# Reshaping an antibody interface against a DUF4148 protein

The target is a DUF4148 domain-containing protein from Alphaproteobacteria. The modelled binding site spans helices and neighbouring loops, and presents a mixture of charged, polar and hydrophobic side chains.

Target sequence: MRVHNFCAALVTAAVLASGALPAGADEYFGSYVARLSPDDHRASDNYPLDNAAQVVRQDRANYHKFGVVDSEDDDDPWFGTAEARAQMQRMLERPGAIDGPTRQAIMNGTPLVEVQVYSRSLRVLLLR

The binder is an antibody Fv, which starts as: VH: EVTLKESGPALVKPTQTLTLTCTFSGFSLSESFTAVGWIRQPPGKALEWLANILANDKKDYNPSLKNRLTISKDTSKNQVVLTMTNMDPVDTATYYCARITKKGLDVWGQGTMVTVSS VL: DIQMTQSPSSLSASVGDRVTITCLASEDIFPSLAWYQQKPGKAPKLLIYAADTLESGVPSRFSGSGSGTDYTLTISSLQPEDFATYYCQQGEEIEDTFGGGTKVEIK

Modelled complex:
């Protein structure tokens, strides 16, 4: 929907200023929608994930590694490599990326979320 | 019981194309979070990943070899086929196929030794 | 592409020794790291997955640990059947990258 020029480089490292969303130096790149299914809550059959950032990362790992998606999962151009997903998790662990109610919905169920991608930040919004 | 078995020629001449077939049972390549991969190991050397194929026909290749590799599947026969062109003596190795799941390569074939020599 | 650096490349040890093998990834792959054991003339066998979870039937003297980029396989008391080559492997990308292997030999 909102599509910005996407370069080969993913989320950049250098951030000199932080701004209120979506103002100033934090440019909006786009978003994707995903259902955080039961399989996204586990790294494998017997290794449950401990926090919401890990679940969101696991959804993209499952999508990009195995192509296993439900009908509610979007493709994305940002998180196809392990390097990008490692950066994703670090950004998701920052304050404000996932608010308390959304975190609880992720950990206690299989919510539909929108992951909004900015040049210096990520935000996870609960849709259902 | 999950099993995989490699078949193909034991001897290949330089420049020829190698074709290997992985025949498996006990699972289907239509299952979620399942792929079949090929790995080789030159004598006395480390494991080297070659290629994977998924149920949705997504294919991934080792970048250093991708111009020489083709992977395909026949879901009705529970088979995966790897071809490798322009064989050279350095390609002499044991070739394995394996099931790939979220655990990793959880079941391996016994391997087949392929010697590339004049 | 993720690079896996495994060390040492070989080691000599006696039965009963504690053995430690390390694996470094070029990116954070937690928890997607597996360890394999390979005996001469045999296919590799999955030993540990998800960094620290033992595959069914694996003796408890084997353990995995680590996070981020740094991972360790430990054998608490080496047994005669543990003399083998061990490989780590990242499972974060479908391009299954292996470490260079660690050969554990009888001293």
């Amino acid at each position: 929907m909102r599509v910005h020029n996407f370069c080969a480089a993913l989320v950049t490292a250098a951030v000199l200023a932080s701004g209120a969303l979506p103002a100033g130096a934090d440019e909006y790149f786009g978003s994707y929608v995903a259902r955080l299914s039961p399989d996204d809550h586990r790294a494998s059959d017997n290794y449950p994930l401990d926090n919401a950032a890990q679940v969101v990362r696991q959804d993209r790992a499952n999508y990009h590694k195995f192509g296993v998606v439900d009908s509610e999962d979007d493709d994305d151009p940002w998180f196809g490599t392990a390097e990008a997903r490692a950066q994703m998790q670090r950004m998701l662990e920052r304050p404000g990326a996932i608010d308390g109610p959304t975190r609880q919905a992720i950990m206690n169920g299989t919510p539909l979320v929108e992951v909004q991608v900015y040049s210096r930040s990520l935000r996870v919004l609960l849709l259902r | 019981e999950v099993t995989l078995k490699e078949s193909g020629p034991a001897l290949v001449k330089p420049t020829q194309t190698l074709t290997l077939t992985c025949t498996f049972s006990g699972f289907s390549l239509s299952e979620s979070f399942t792929a079949v991969g090929w790995i080789r190991q030159p004598p006395g050397k480390a494991l080297e990943w070659l290629a994977n194929i998924l149920a949705n026909d997504k294919k991934d290749y080792n970048p250093s070899l991708k111009n020489r590799l083709t992977i395909s599947k026949d879901t009705s026969k529970n088979q995966v086929v790897l071809t490798m062109t322009n064989m050279d003596p350095v390609d002499t190795a044991t070739y394995y196929c394996a099931r790939i799941t979220k655990k990793g390569l959880d079941v391996w074939g016994q391997g087949t030794m392929v010697t590339v020599s004049s | 592409d993720i690079q896996m650096t495994q060390s040492p490349s070989s080691l000599s040890a006696s039965v009963g020794d504690r053995v430690t093998i390390t694996c470094l990834a070029s990116e954070d792959i937690f928890p997607s790291l597996a360890w394999y054991q390979q005996k001469p003339g045999k296919a590799p066998k999955l030993l540990i997955y998800a960094a620290d979870t033992l595959e069914s039937g694996v003796p408890s003297r084997f353990s995995g640990s680590g996070s981020g980029t740094d991972y360790t396989l430990t054998i608490s008391s080496l047994q005669p059947e543990d003399f083998a080559t061990y490989y780590c492997q990242q499972g974060e990308e479908i391009e299954d990258t292996f470490g260079g292997g660690t050969k554990v030999e009888i001293k």

Heavy-chain residues carry the prefix H: and light-chain residues L:, while unprefixed residues belong to the target. Numbering is sequential along each chain shown. All structures and binding outcomes here are computed predictions, not laboratory measurements. Each design is made from the running best and compared with it.

## The light-chain loops

The first design makes the substitution L:Glu92→Asp in CDR-L3, and it ranks about the same as the start. The starting Fv cannot be placed reliably on the target, so there are no earlier contacts to compare. L:Asp92 forms salt bridges with target Arg57 and Arg85, rests against Ala82 and hydrogen-bonds to Arg85 through its backbone. An acid suits these arginines, but shortening it brings no evident advantage. The start remains the running best.

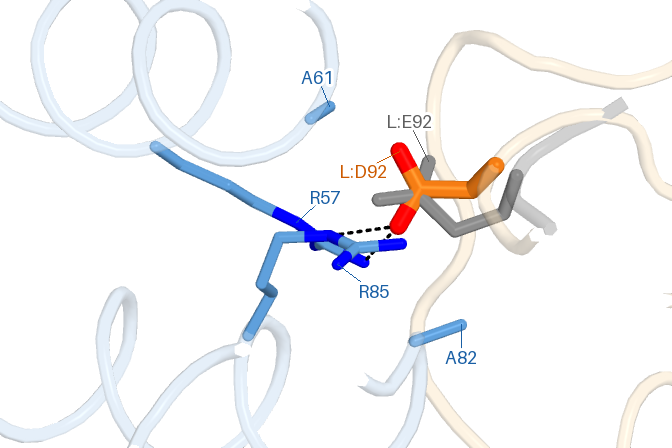
L:Glu92→Asp, with the old side chain in gray, the new one in orange, and target Arg57, Ala61, Ala82 and Arg85 in blue. The close-ups each come from a single predicted structure, whose polar contacts are dashed; the text goes by what most predictions agree on, which may be fewer bonds.

With L:Ile94→Ala, in the same loop, predicted binding is stronger. The Fv now has a credible pose, in which L:Ala94 only grazes target Lys65. So small a contact is unlikely to account for the gain. The bulky, branched isoleucine may have hindered the loop from settling against the target. This design becomes the running best.

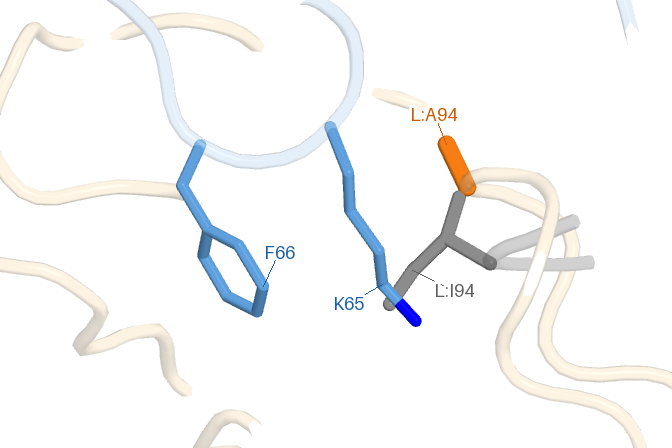
L:Ile94→Ala beside target Lys65 and Phe66.

Next comes L:Pro31→Ile in CDR-L1, which ranks better. The proline made only glancing contact with target Gln58, whereas the isoleucine packs against Ala43 and Tyr47. Its neighbour L:Phe30 also gains contact with target Leu49. A branched hydrocarbon suits these nonpolar surfaces, and removing proline's backbone constraint may help the loop reach them. The substitution is carried forward.

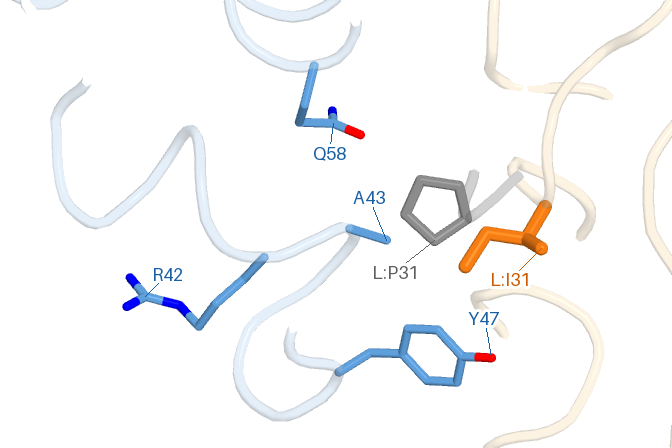
L:Pro31→Ile with target Arg42, Ala43, Tyr47 and Gln58.

Pairing L:Ile31→Tyr with L:Glu93→Met leaves predicted binding essentially unchanged. The tyrosine gives up the packing against target Ala43 and Tyr47 and finds no lasting partner. The methionine lies against target Thr81 and Ala82 as the glutamate did, but lacks its hydrogen bond to the Ala82 backbone.

Elsewhere, L:Asp28 loses its salt bridge and backbone hydrogen bond to target Arg57, while L:Phe30 picks up Ala86. H:Lys102 trades a hydrogen bond to the Arg42 backbone for a salt bridge with Asp39. These gains and losses may cancel, and neither substitution can be judged alone. The running best stays as it is.

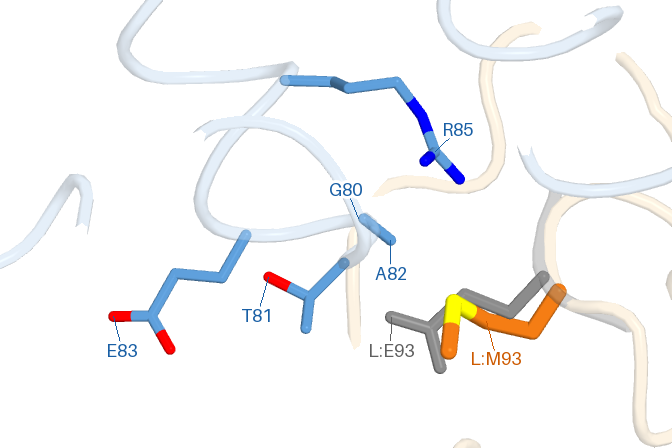
L:Glu93→Met near target Thr81, Ala82, Glu83 and Arg85.

A design combining L:Ile31→Glu with L:Ala50→Leu ranks level with the running best. In CDR-L2, the leucine extends the alanine's contact with target Tyr47 to include Ala43 and Ser44. The glutamate, however, merely brushes Tyr47. L:Asp28 lets go of target Arg57 and Ala86, while L:Phe30 gains Ala86. New hydrogen bonds link L:Glu27 to the backbone of target Glu83, and the backbone of L:Glu93 to Lys65. Broader packing at L:50 plausibly offsets poorer packing at L:31. Neither substitution is kept.

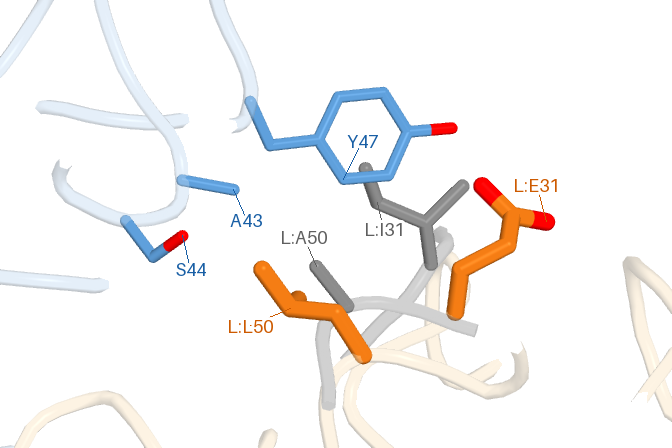
L:Ala50→Leu and L:Ile31→Glu with target Ala43, Ser44 and Tyr47.

For L:Glu93→Tyr, the predicted effect is strongly negative. The glutamate sat against target Thr81 and Ala82 and hydrogen-bonded to the Ala82 backbone. With tyrosine, the Fv has no dependable placement at all. A rigid ring may not fit where a slender, flexible side chain did, though there is no reliable structure in which to check this. L:Glu93 stays.

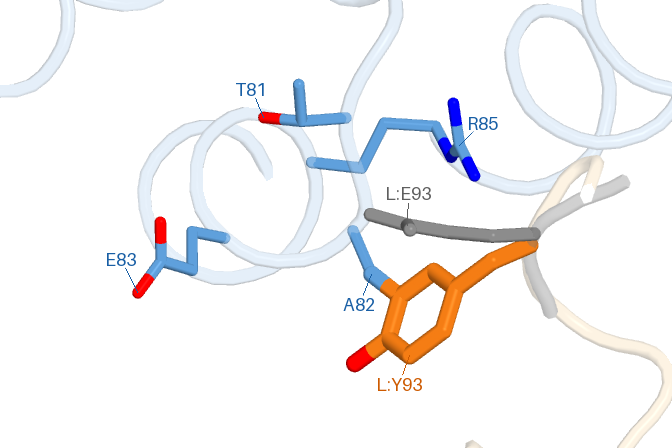
L:Glu93→Tyr with target Thr81, Ala82, Glu83 and Arg85.

## Around target Phe66 and Ala82

Introducing H:Ala35→Leu together with L:Asp52→Ser makes predicted binding stronger. In CDR-H1, the alanine had no consistent contact with the target, but the longer leucine reaches Lys65 and Phe66. Leucine is well suited to an aromatic ring and the hydrocarbon stem of a lysine. At L:52, aspartate and serine alike only skim target Tyr47. The contacts point toward the leucine, but removing a negative charge could also matter, and no design separates the two. Both enter the running best.

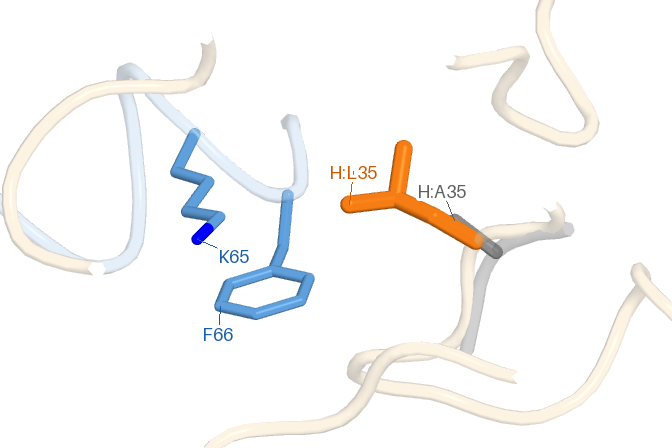
H:Ala35→Leu beside target Lys65 and Phe66.

The design with H:Leu54→Tyr and H:Thr101→Asp ranks worse. In CDR-H2, the tyrosine keeps the leucine's contact with target Phe66, adds packing against Lys65 and hydrogen-bonds to that residue's backbone. H:Lys58 also gains a hydrogen bond to the backbone of target His64. At H:101 in CDR-H3, both the old and new residues scarcely reach Phe66. These contacts do not explain the decline, although drawing a charged aspartate partly out of water could carry a hidden cost. The pair is set aside.

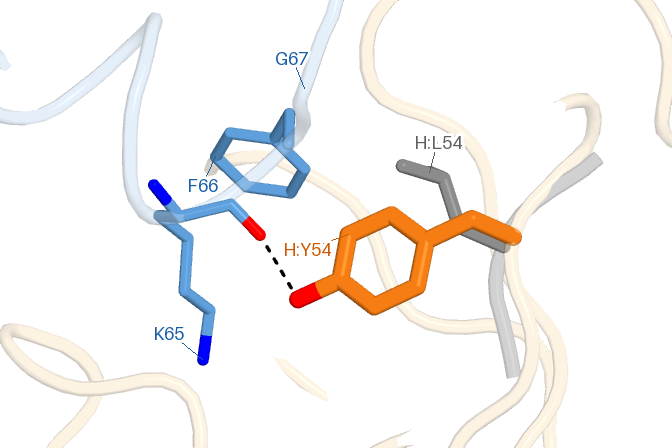
H:Leu54→Tyr with target Lys65, Phe66 and Gly67.

After L:Glu93→Lys, predicted binding is far weaker. The glutamate's packing against target Thr81 and Ala82, along with its hydrogen bond, gives way to an uncertain pose. Lysine's charged tip cannot accept a hydrogen bond as a carboxylate does, and nearby target Arg85 may repel it. The running best keeps its glutamate.

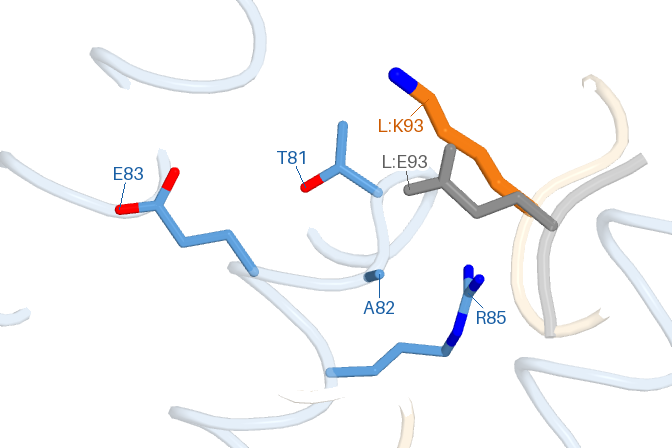
L:Glu93→Lys near target Thr81, Ala82, Glu83 and Arg85.

In CDR-H3, H:Lys102→Trp has a negative predicted effect. The lysine hydrogen-bonded to the backbones of target Asp39 and Arg42 while lying against Ser44 and Phe66. Tryptophan spreads across Asp39, Arg42, Ser44, Asp45 and Phe66, but those hydrogen bonds disappear. This part of the target seems to reward an amino group directed at backbone carbonyls more than broad coverage by a ring. H:Lys102 is retained.

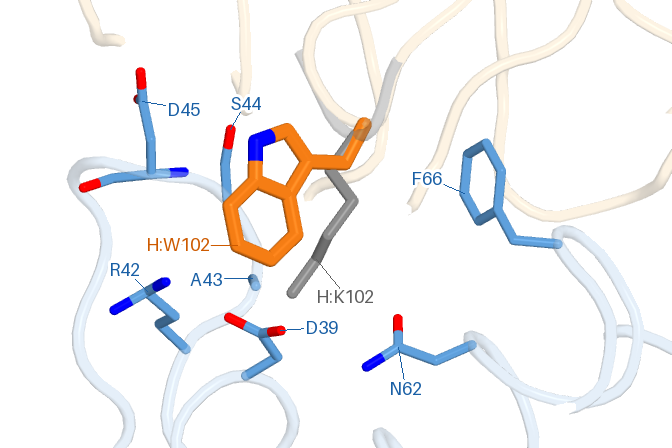
H:Lys102→Trp among target Asp39, Arg42, Ser44, Asp45 and Phe66.

Combining H:Ser32→Tyr with H:Asn56→Ile gives a design that ranks worse. Before and after, H:32 makes only marginal contact with target Val69, and H:56 with Gly67. The more hydrophobic side chains thus gain no packing, and the contacts offer no clear cause for the drop. Neither substitution is carried forward.

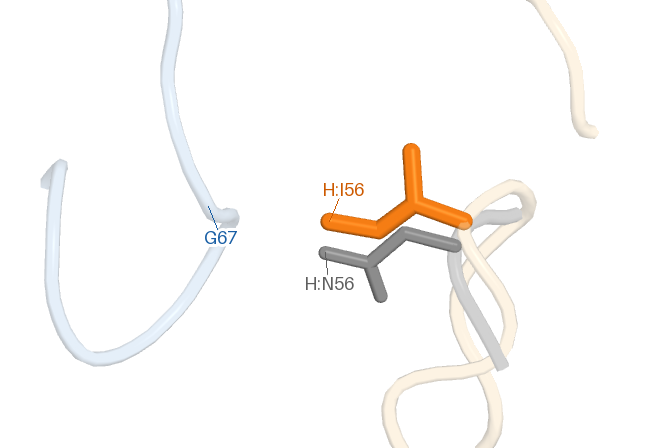
H:Asn56→Ile beside target Gly67.

## The light chain, from target Ala82 to Tyr47

With L:Glu93→Phe, the design ranks far worse. Phenylalanine still touches target Ala82, and its backbone hydrogen-bonds to Lys65, but the Thr81 contact and the hydrogen bond to Ala82 are gone. L:Asp28 also loses its polar links to target Arg57, and H:Lys102 parts from Ser44.

The design containing L:Met93 lost the same bonds to Ala82 and Arg57 yet held its rank, albeit alongside another substitution. Those losses are therefore probably only part of the explanation, and a poorly fitting aromatic ring would agree with the L:Tyr93 result. The running best is unchanged.

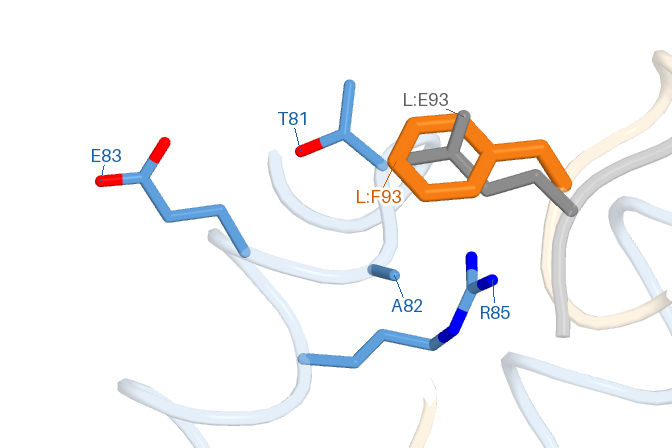
L:Glu93→Phe with target Thr81, Ala82, Glu83 and Arg85.

The CDR-L1 substitution L:Phe30→Tyr weakens predicted binding. Phenylalanine nestled against target Leu49, Gln54 and Arg57. Tyrosine keeps Arg57 but leaves the others for Ala86, whose backbone it hydrogen-bonds. The added hydroxyl may draw the ring from its seat to find a polar partner, gaining less than the lost packing was worth. L:Phe30 stays.

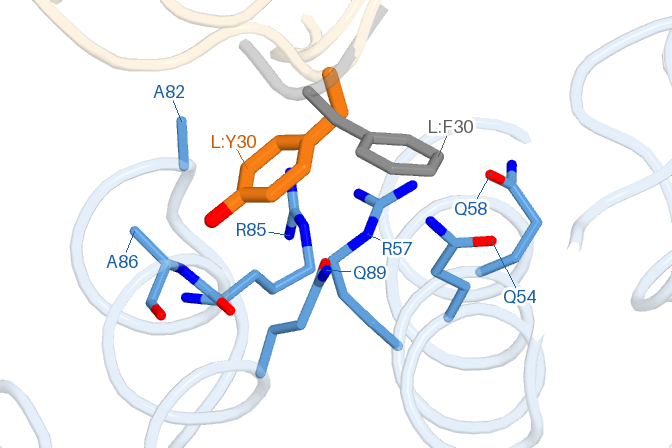
L:Phe30→Tyr among target Gln54, Arg57, Arg85 and Ala86.

When L:Ala50→Val and L:Thr53→Arg are made together in CDR-L2, predicted binding is much stronger. Valine covers target Ala43, Ser44 and Tyr47, where alanine met only Tyr47. The threonine hardly reached Asn46 and Tyr47, whereas the long arginine lies against Tyr47 and hydrogen-bonds to the Asn46 backbone. In exchange, L:Tyr49 loses its hydrogen bond to Asn46, and H:Lys102 its contact with Ser44.

The pair appears to fit this target loop more closely. L:Leu50 earlier reached the same residues as the valine with no net gain, but it came with L:Glu31, so the credit here cannot be divided. Both substitutions are kept.

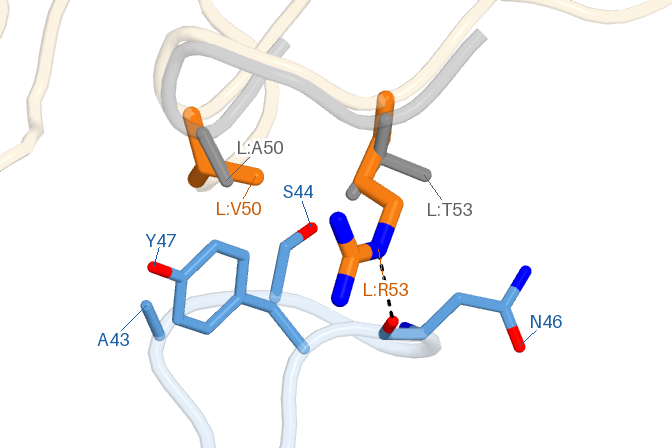
L:Ala50→Val and L:Thr53→Arg with target Ala43, Ser44, Asn46 and Tyr47.

## The whole interface

This last design is the best overall, ranking far better than the start, with a confidently modelled interface. It carries H:Ala35→Leu, L:Pro31→Ile, L:Ala50→Val, L:Asp52→Ser, L:Thr53→Arg and L:Ile94→Ala.

Its sequence is: VH: EVTLKESGPALVKPTQTLTLTCTFSGFSLSESFTLVGWIRQPPGKALEWLANILANDKKDYNPSLKNRLTISKDTSKNQVVLTMTNMDPVDTATYYCARITKKGLDVWGQGTMVTVSS VL: DIQMTQSPSSLSASVGDRVTITCLASEDIFISLAWYQQKPGKAPKLLIYVASRLESGVPSRFSGSGSGTDYTLTISSLQPEDFATYYCQQGEEAEDTFGGGTKVEIK

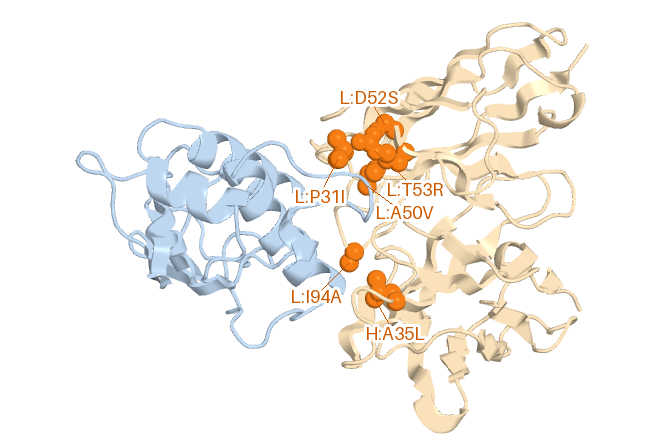
The final complex, with the target in pale blue, the binder in pale orange and the side chains that differ from the start as orange spheres.

Against this target, the predictions favor moderately sized aliphatic side chains around its aromatic residues. L:Ile31 and L:Val50 cover Tyr47 and Ala43, while H:Leu35 and H:Leu54 meet Phe66. They also favor a plain phenyl ring at L:30, against target Leu49, Gln54 and Arg57, and a small residue at L:94.

For polar contacts, the favored arrangement has an acidic CDR-L3. Glutamate or aspartate at L:92 pairs with target Arg57 and Arg85, L:Asp96 pairs with Lys65, and L:Glu93 hydrogen-bonds to the Ala82 backbone. Long, basic hydrogen-bond donors reach the target backbone elsewhere, with H:Lys102 at Asp39 and Arg42, and L:Arg53 at Asn46.

The predictions argue most strongly against an aromatic ring or lysine at L:93. They also disfavor tyrosine at L:30, tryptophan at H:102 and, as pairs, H:Tyr54 with H:Asp101 and H:Tyr32 with H:Ile56. Added size tends to be favored where it reaches uncovered target surface, and disfavored where it displaces a side chain that already fits.